# A helical minibinder on the strands of a bacterial hydrolase

A tyrosine on a beta strand, with hydrophobic side chains to one side and a lysine to the other, marked this binding site. It belonged to a glyoxylase-like metal-dependent hydrolase (beta-lactamase superfamily II) from an unclassified Bradyrhizobium. All structures and binding outcomes described here were computed, not measured.

The target sequence, possibly one domain of the protein: MKQLRIGEITIDAVIEREGPWRRPRDFFPAYDEGVFGRHLPTMEPEVFDAARGMMVITYQTFVVRTPRYTILVDTCTGEDKGHPPPFDFPGKERWRNELFALGIGFEQIDYVFCTHLHIDHTGWNTSLRDGRWVPTFPNAKYVFQG

The starting binder, 79 residues long: GFDFEKAKGMSDEEFADEAEKQAEESGNPFGALLFVIRYLAKNPEFSEDVAKKLKKGAEKFIELLDELEEEEDDDDDDN

Backbone model:
Amino acid sequence: MKQLRIGEITIDAVIEREGPWRRPRDFFPAYDEGVFGRHLPTMEPEVFDAARGMMVITYQTFVVRTPRYTILVDTCTGEDKGHPPPFDFPGKERWRNELFALGIGFEQIDYVFCTHLHIDHTGWNTSLRDGRWVPTFPNAKYVFQG
Amino acid sequence: GFDFEKAKGMSDEEFADEAEKQAEESGNPFGALLFVIRYLAKNPEFSEDVAKKLKKGAEKFIELLDELEEEEDDDDDDN
């Protein structure tokens, strides 16, 4: 997503993972091949890659900047968590690199807002350093949607 | 939940009022931000009407967050 300006706010997306990487069978809890097949012709390429037979799934953080504050909305899956497949994927440093490319260090985050209390929304909230879990964003206030 | 069709039918001022209501229900300004983001996500095209609503919602969120931070600073000074 290209940066959006909404009045005095800017919104950027920082990507951890994107693309057609999730099988429909693994994504839907009550998967039925016949039902899925009947809906397949109506699915947008942004949701399902028909050539690969895979759901298009994105893990991303929205970076919201106001005149006074820098805010992260969700923090994806994070590193070193011991997540089971498919959440143990390589290349998670992309997230960190994209954040740093915006000119934003971890110490500059004022708020972290997590929209869900799930492993794919809170991952970068903590980092493993010298055998200890520490807050990734040491100056941030952490806000969770109930 | 988020009711997109209701939000779509709101005036710009009603949209900002709803953002404030969401913040009140959440107990913090980020309820307003979530409302703005959810509306943004449902509008793949950034039309002038969509942009005006989002601007009003964002202004409300900024106002509420600034007010919260001012209250917290005052409380810290008093302690």
């Amino acid at each position: 997503m290209k940066q959006l300006r909404i009045g005095e706010i800017t919104i950027d997306a920082v990507i951890e993972r994107e693309g057609p990487w999730r099988r429909p069978r693994d994504f839907f809890p009550a998967y039925d091949e016949g039902v899925f097949g009947r809906h397949l012709p109506t699915m947008e390429p942004e949701v399902f890659d028909a050539a690969r037979g895979m759901m298009v799934i994105t893990y991303q953080t929205f970076v919201v900047r106001t005149p006074r504050y820098t805010i992260l909305v969700d923090t994806c899956t994070g590193e070193d968590k011991g997540h089971p497949p498919p959440f143990d994927f390589p290349g998670k440093e992309r997230w960190r690199n994209e954040l740093f490319a915006l000119g934003i260090g971890f110490e500059q985050i004022d708020y972290v807002f997590c929209t869900h209390l799930h492993i794919d929304h809170t991952g970068w909230n903590t980092s493993l350093r010298d055998g200890r879990w520490v807050p990734t964003f040491p100056n941030a206030k952490y806000v969770f949607q109930g | 939940g988020f009711d997109f069709e209701k939000a779509k039918g709101m005036s710009d001022e009603e949209f900002a009022d709803e953002a404030e209501k969401q913040a009140e229900e959440s107990g913090n300004p980020f309820g307003a931000l979530l409302f703005v983001i959810r509306y943004l996500a449902k509008n793949p095209e950034f039309s002038e009407d969509v942009a005006k609503k989002l601007k009003k919602g964002a202004e409300k969120f900024i106002e509420l967050l600034d007010e919260l931070e001012e209250e917290e600073d005052d409380d810290d000074d008093d302690n």

That tyrosine, Tyr111, joined the target's Ile71, Phe113 and Val143 around Phe30, on the binder's third helix. The fourth helix ran from the target's Ile6 and Ile9 to a polar rim, where binder Asp66 paired with target Arg68, and binder Glu69 and Glu72 with target Lys141. Each round applied mutations to the best design so far.

## The edge around target Ile6

Round 1 introduced L54I+E72F, which, if tested, would be expected to come out behind the starting design. On the fourth helix, Ile54 kept the leucine's contact with target Ile6, while Phe72 lay against target Lys141 without the former salt bridge. Other contacts rearranged, with binder Ile37 and Ala58 leaving target Val73 and Ile9. A beta-branched residue may have fitted the helix less well, but neither mutation was isolated.

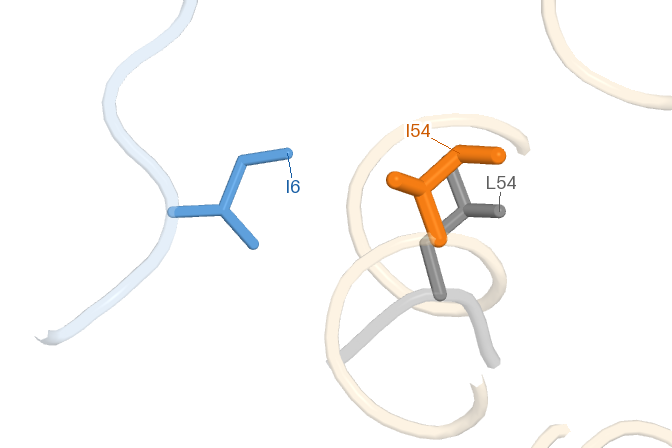
L54I beside target Ile6, with the old side chain gray, the new one orange and the target residue blue. Each close-up shows one of several predicted models, with close polar atoms joined by dashes; a bond that most other predictions lack is treated as absent in the text.

In round 2, the V36I+L54A variant, modelled in complex with the target, was seemingly a stronger binder. Position 36, on the third helix, made no lasting target contact before or after, and Ala54 only grazed target Ile6. Binder Leu34 gained target Thr115, but other packing was lost, so the contacts offered no clear explanation. Both mutations were carried forward.

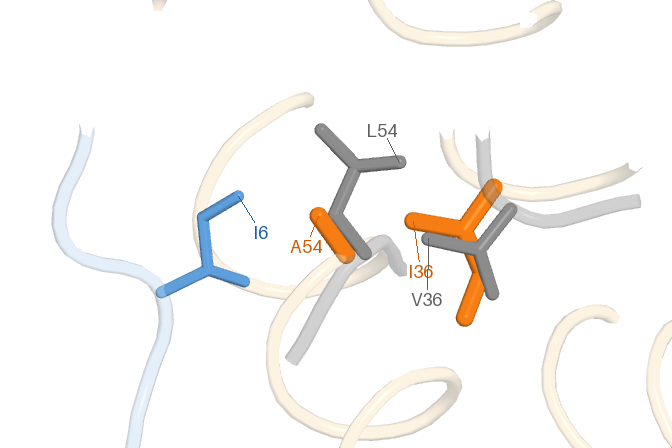
L54A and V36I, shown with target Ile6.

## The third helix over target Phe62 and Val73

Round 3 tried I37L+Y39F+F46L+E72L on the target: a probable impairment, predicted to be large. Ile37 had rested on target Phe62 and Val73, whereas Leu37 merely skimmed Ile11 and Val73. Binder loop residue 46 let go of target Ile6, position 72 lost its salt bridge, and position 39 stayed out of contact. The binder shifted, perhaps because leucine's different branching spoiled the fit at 37.

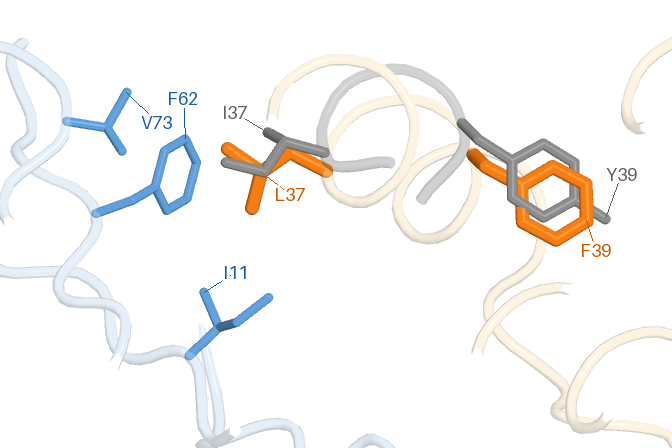
I37L and Y39F, with target Ile11, Phe62 and Val73.

In round 4, the I37K+K55R variant's predicted binding fell far short of the best design so far. Arg55, on the fourth helix, met target Gly7 as lysine had. Lys37 still reached target Phe62 but lost Val73. The likeliest cost was placing a charge on a hydrophobic surface, where nothing would replace the water it shed.

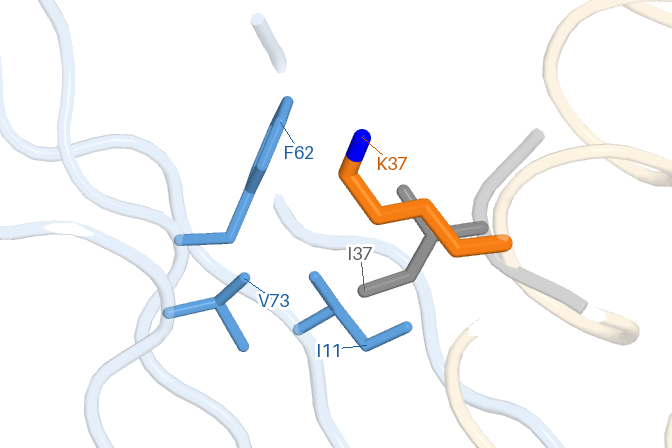
I37K, with target Ile11, Phe62 and Val73.

## The rim around target Tyr111

Round 5 brought L34K+F46L+L68Y+E69H, predicted to finish ahead of the best design so far in a test. On the fourth helix, Tyr68 settled against target Tyr111, which leucine had hardly reached. His69 kept the glutamate's contact with target Tyr69 and its hydrogen bond to Tyr111, but gave up packing on that ring and the salt bridge to Lys141. Binder Lys34 and Leu46 made only light contacts. The new aromatic pairing may have outweighed these losses, though it was not tried alone. All four mutations were kept.

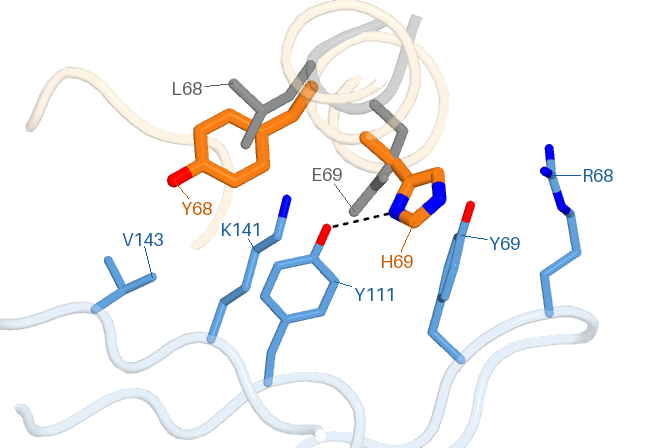
E69H and L68Y, with target Arg68, Tyr69, Tyr111, Lys141 and Val143.

In round 6, K34L+V50P+Y68E+H69E appeared in the modelled complex to be a much weaker binder. Glu68 lost the contact with target Tyr111, although Glu69 recovered its salt bridge and Leu34 met target Gln145. Pro50 did not engage the target, but proline lacks the amide hydrogen that a helix uses and could have disturbed the fourth helix. Either that or the missing ring was a plausible cause.

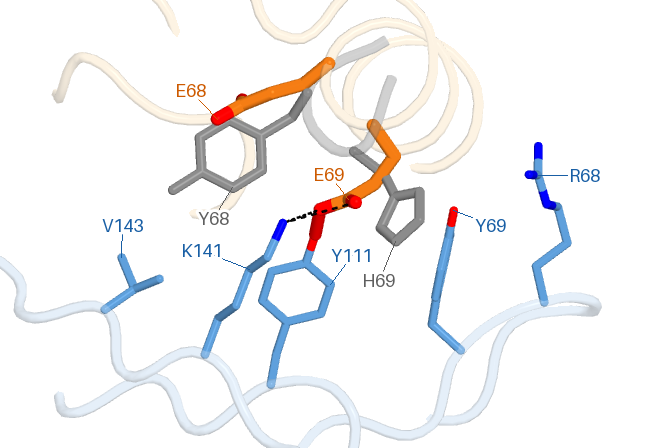
H69E and Y68E, with target Tyr69, Tyr111 and Lys141 among the residues drawn.

Round 7 put L40V+A54Q+Y68R+H69F on the target: by prediction, a severe impairment. Binder Arg68 and Phe69 lost their predecessors' hold on the target tyrosines, and the binder adopted a different pose. Val40, on the third helix, only brushed the Ile6 edge of the target, and Gln54 grazed target Gln60. Phenylalanine could not supply histidine's hydrogen bond, which may have helped release the rim.

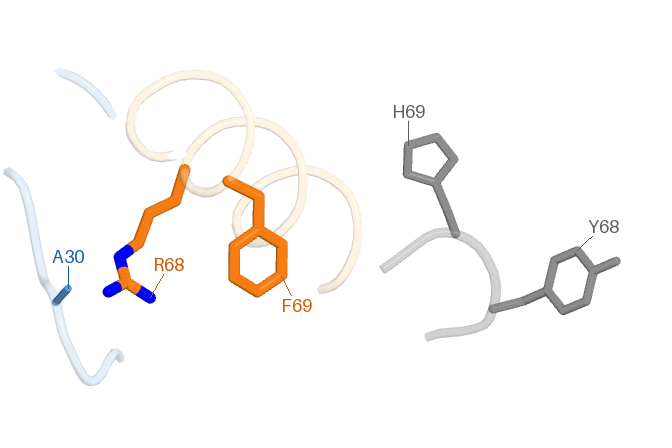
Y68R and H69F with target Ala30, the old binder laid onto the new pose.

In round 8, the E63K+H69E variant's computed binding paralleled that of the best design so far, which was retained. Position 63, on the fourth helix, remained clear of the target. Glu69 preserved the hydrogen bond to target Tyr111 and regained packing there, along with the salt bridge to Lys141. Exposed ion pairs often repay little more than their desolvation, which might explain the tie.

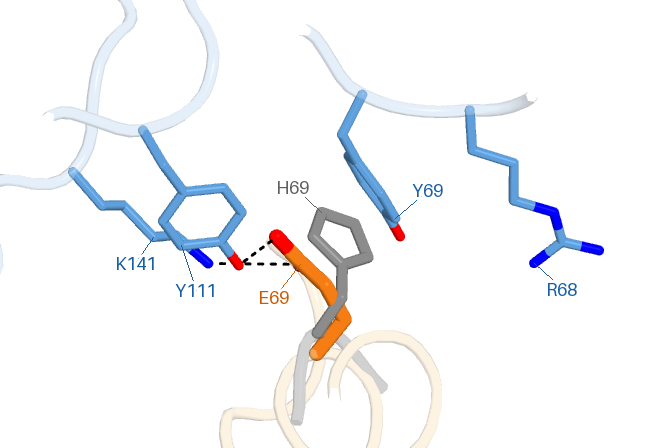
H69E, with target Arg68, Tyr69, Tyr111 and Lys141.

## The hydrophobic centre and its borders

Round 9 made F30V+E72D, a variant expected to trail the best design so far if tested. Phe30 had spanned target Ile71, Tyr111, Phe113 and Val143; Val30 kept only Phe113 and picked up Val73 as the binder shifted. Asp72 maintained the salt bridge and added a hydrogen bond to target Tyr111. Valine was probably too small to cover the ring's surface.

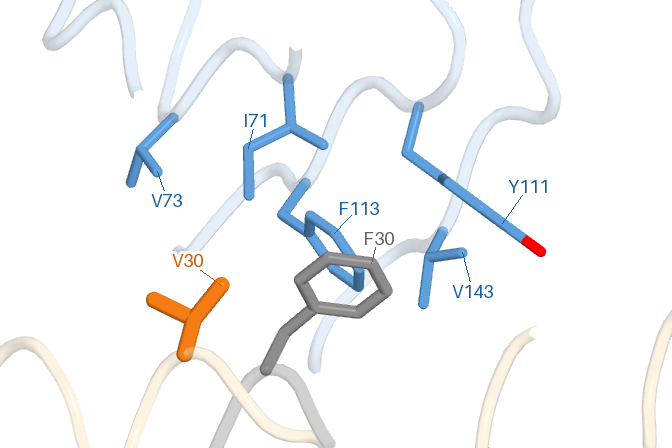
F30V, with target Ile71, Val73, Tyr111, Phe113 and Val143.

In round 10, K34L+A58Y+F61S+H69L, modelled with the target, seemed a far weaker binder. No reliable placement emerged, leaving the new contacts unknown. On the fourth helix, Ala58 had sat against target Ile9 and Phe61 against target Ile71. Tyrosine may have crowded the first spot and serine left the second unfilled, while leucine at 69 could not hydrogen-bond through its side chain.

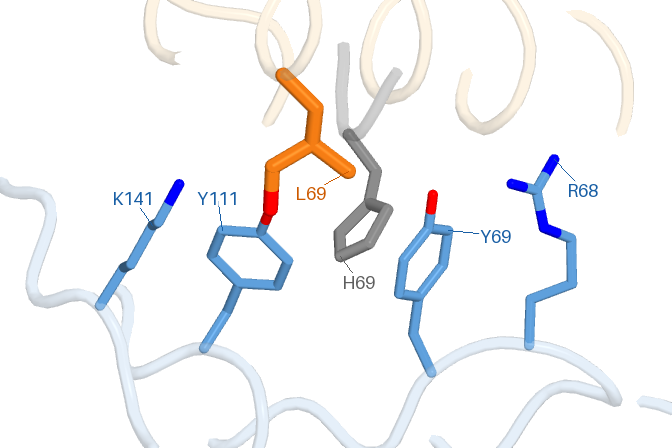
H69L, with target Arg68, Tyr69, Tyr111 and Lys141.

Round 11 set S11T+K21R+K34N+H69E against the target: a probable wash in the prediction, and not carried forward. Binder positions 11, in a loop, and 21, on the second helix, lay outside the interface. Asn34 leaned on target Phe113, which lysine had only skimmed, and Glu69 again paired with target Lys141. Both positions apparently accepted more than one polar residue.

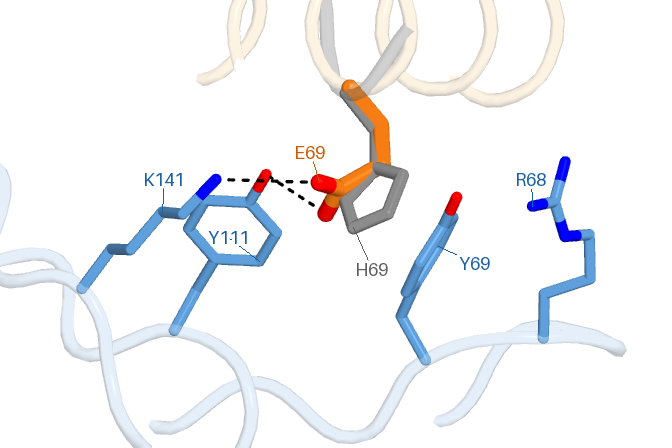
H69E beside target Arg68, Tyr69, Tyr111 and Lys141.

In round 12, the F30L+Y68V variant's predicted binding greatly underperformed the best design so far. The binder could not be placed with confidence. Both original rings had touched target Tyr111, and Phe30 had covered the adjoining hydrophobic patch too. Smaller aliphatic side chains presumably could not replace those broad faces, though their shares of the loss were unresolved.

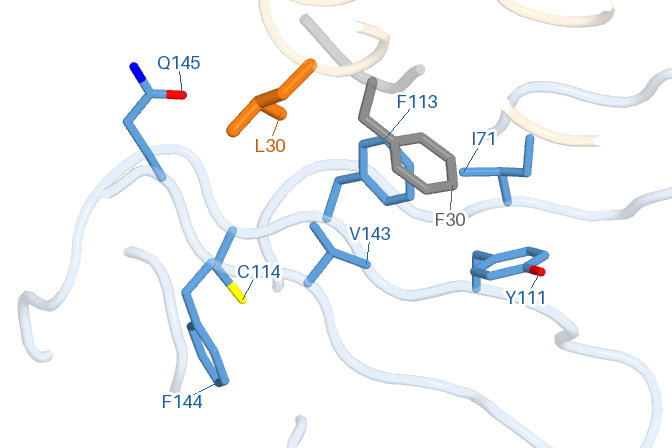
F30L, with target residues including Ile71, Tyr111, Phe113 and Val143.

## The binder surface beyond the contact area

Round 13 introduced R38N+N43A, predicted to come out level with the best design so far if tested. Neither position 38, on the third helix, nor 43, in the following loop, held a steady target contact in either form. Binder Leu65 gained target Ile71 without evident benefit, and the mutations were dropped.

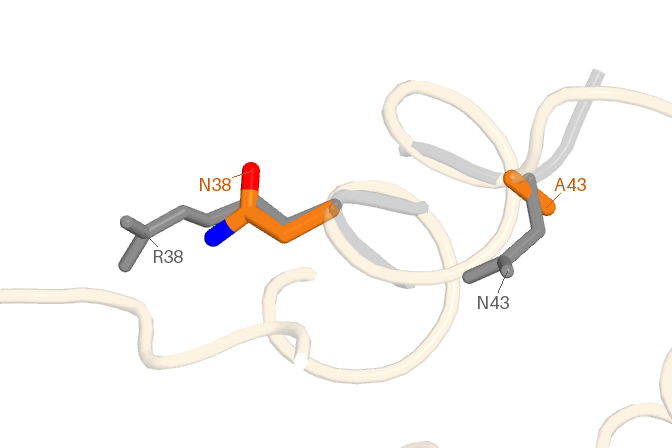
R38N and N43A, with no target residue near enough to draw.

In round 14, the modelled K21R+E63V variant was seemingly no different as a binder. The second helix kept a positive charge and the fourth lost a negative one, both at sites that did not engage the target. That probably explained the indifference, and neither mutation was kept.

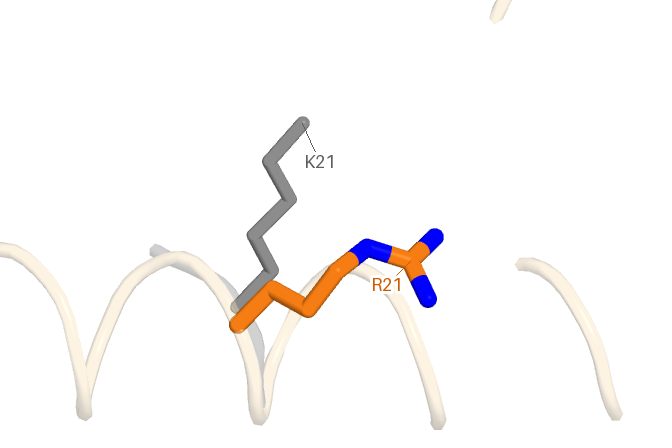
K21R, with no target residue within drawing distance.

## Across the strands to target Arg68 and Lys141

Round 15 tried F30M+I37T+L65F+D66S on the target: a probable impairment, computed to be large. No trustworthy pose was found. The mutations removed the ring at binder position 30, made 37 more polar, enlarged 65 where it had met target Tyr69 and Tyr111, and deleted the charge that paired with target Arg68. Any of these could have contributed.

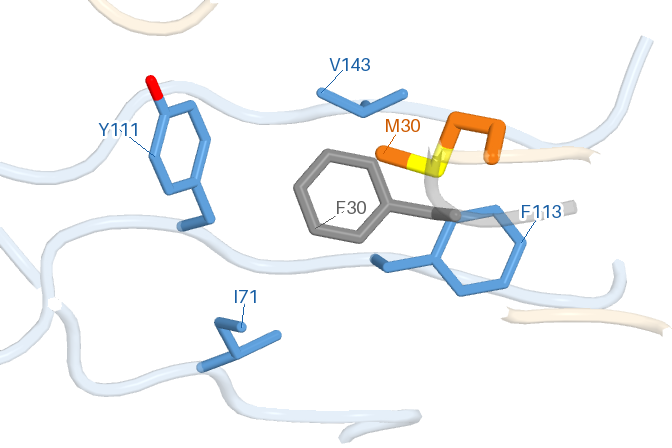
F30M with target Ile71, Tyr111, Phe113 and Val143, the variant laid onto the earlier design's pose.

In round 16, the K56A+E72L variant's predicted binding matched the best design so far without replacing it. Position 56, on the fourth helix, had no lasting target contact. Leu72 forfeited the salt bridge but still lay against target Lys141, presumably along its hydrocarbon stem. The ion pair thus looked dispensable, suggesting that its loss had not by itself caused the declines in rounds 1 and 3.

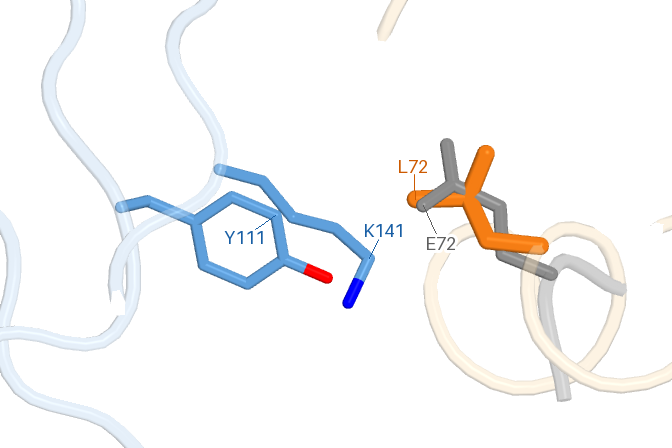
E72L, with target Tyr111 and Lys141.

Round 17 made L33I+A54F+F61T+E70L, which would be expected to fall far behind the best design so far in a test. On the third helix, Leu33 had pressed against target Val64, which Ile33 scarcely reached. Thr61 met target Ile9 in place of Ile71, Phe54 gained no firmer hold on target Ile6, and Leu70 lost a faint contact with target Arg68. The binder shifted, plausibly because its central packing had loosened.

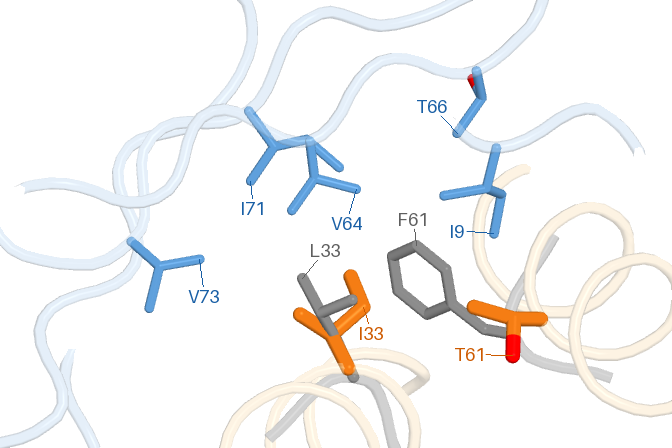
L33I and F61T, with target Ile9, Val64, Thr66, Ile71 and Val73.

## The interface as a whole

The best design overall came from round 5 and carried L34K+V36I+F46L+L54A+L68Y+E69H. It was predicted to bind better than the start, with a confidently modelled interface.

Its sequence: GFDFEKAKGMSDEEFADEAEKQAEESGNPFGALKFIIRYLAKNPELSEDVAKKAKKGAEKFIELLDEYHEEEDDDDDDN

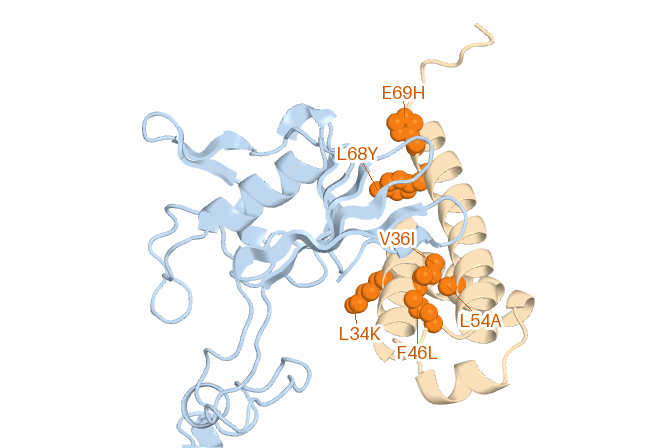
The final complex, with the target pale blue, the binder pale orange and side chains that differ from the start as orange spheres.

The predictions favored a closely fitted hydrophobic centre: the binder's aromatic Phe30 over target Ile71, Tyr111, Phe113 and Val143, its Phe61 on target Ile71, and its aliphatic Leu33, Ile37 and Leu40 on target Val64, Phe62 and Ile6, respectively. Binder Ala58, Ile62 and Leu65 continued this surface, and a small residue sufficed at 54. At the rim, the favored arrangement set binder Tyr68 against target Tyr111, with histidine or glutamate at 69 to hydrogen-bond to the same residue. Binder Asp66 paired with target Arg68, whereas a salt bridge to target Lys141 could be spared at either 69 or 72.

The predictions disfavored variants that removed the rings at binder positions 30, 61 or 68, reshaped or charged position 37, put bulk at 58, or placed proline in the fourth helix. Because every round combined mutations, these preferences remained inferences. Substitutions at 11, 21, 38, 43, 56 and 63, off the interface, were tolerated but brought no predicted gain.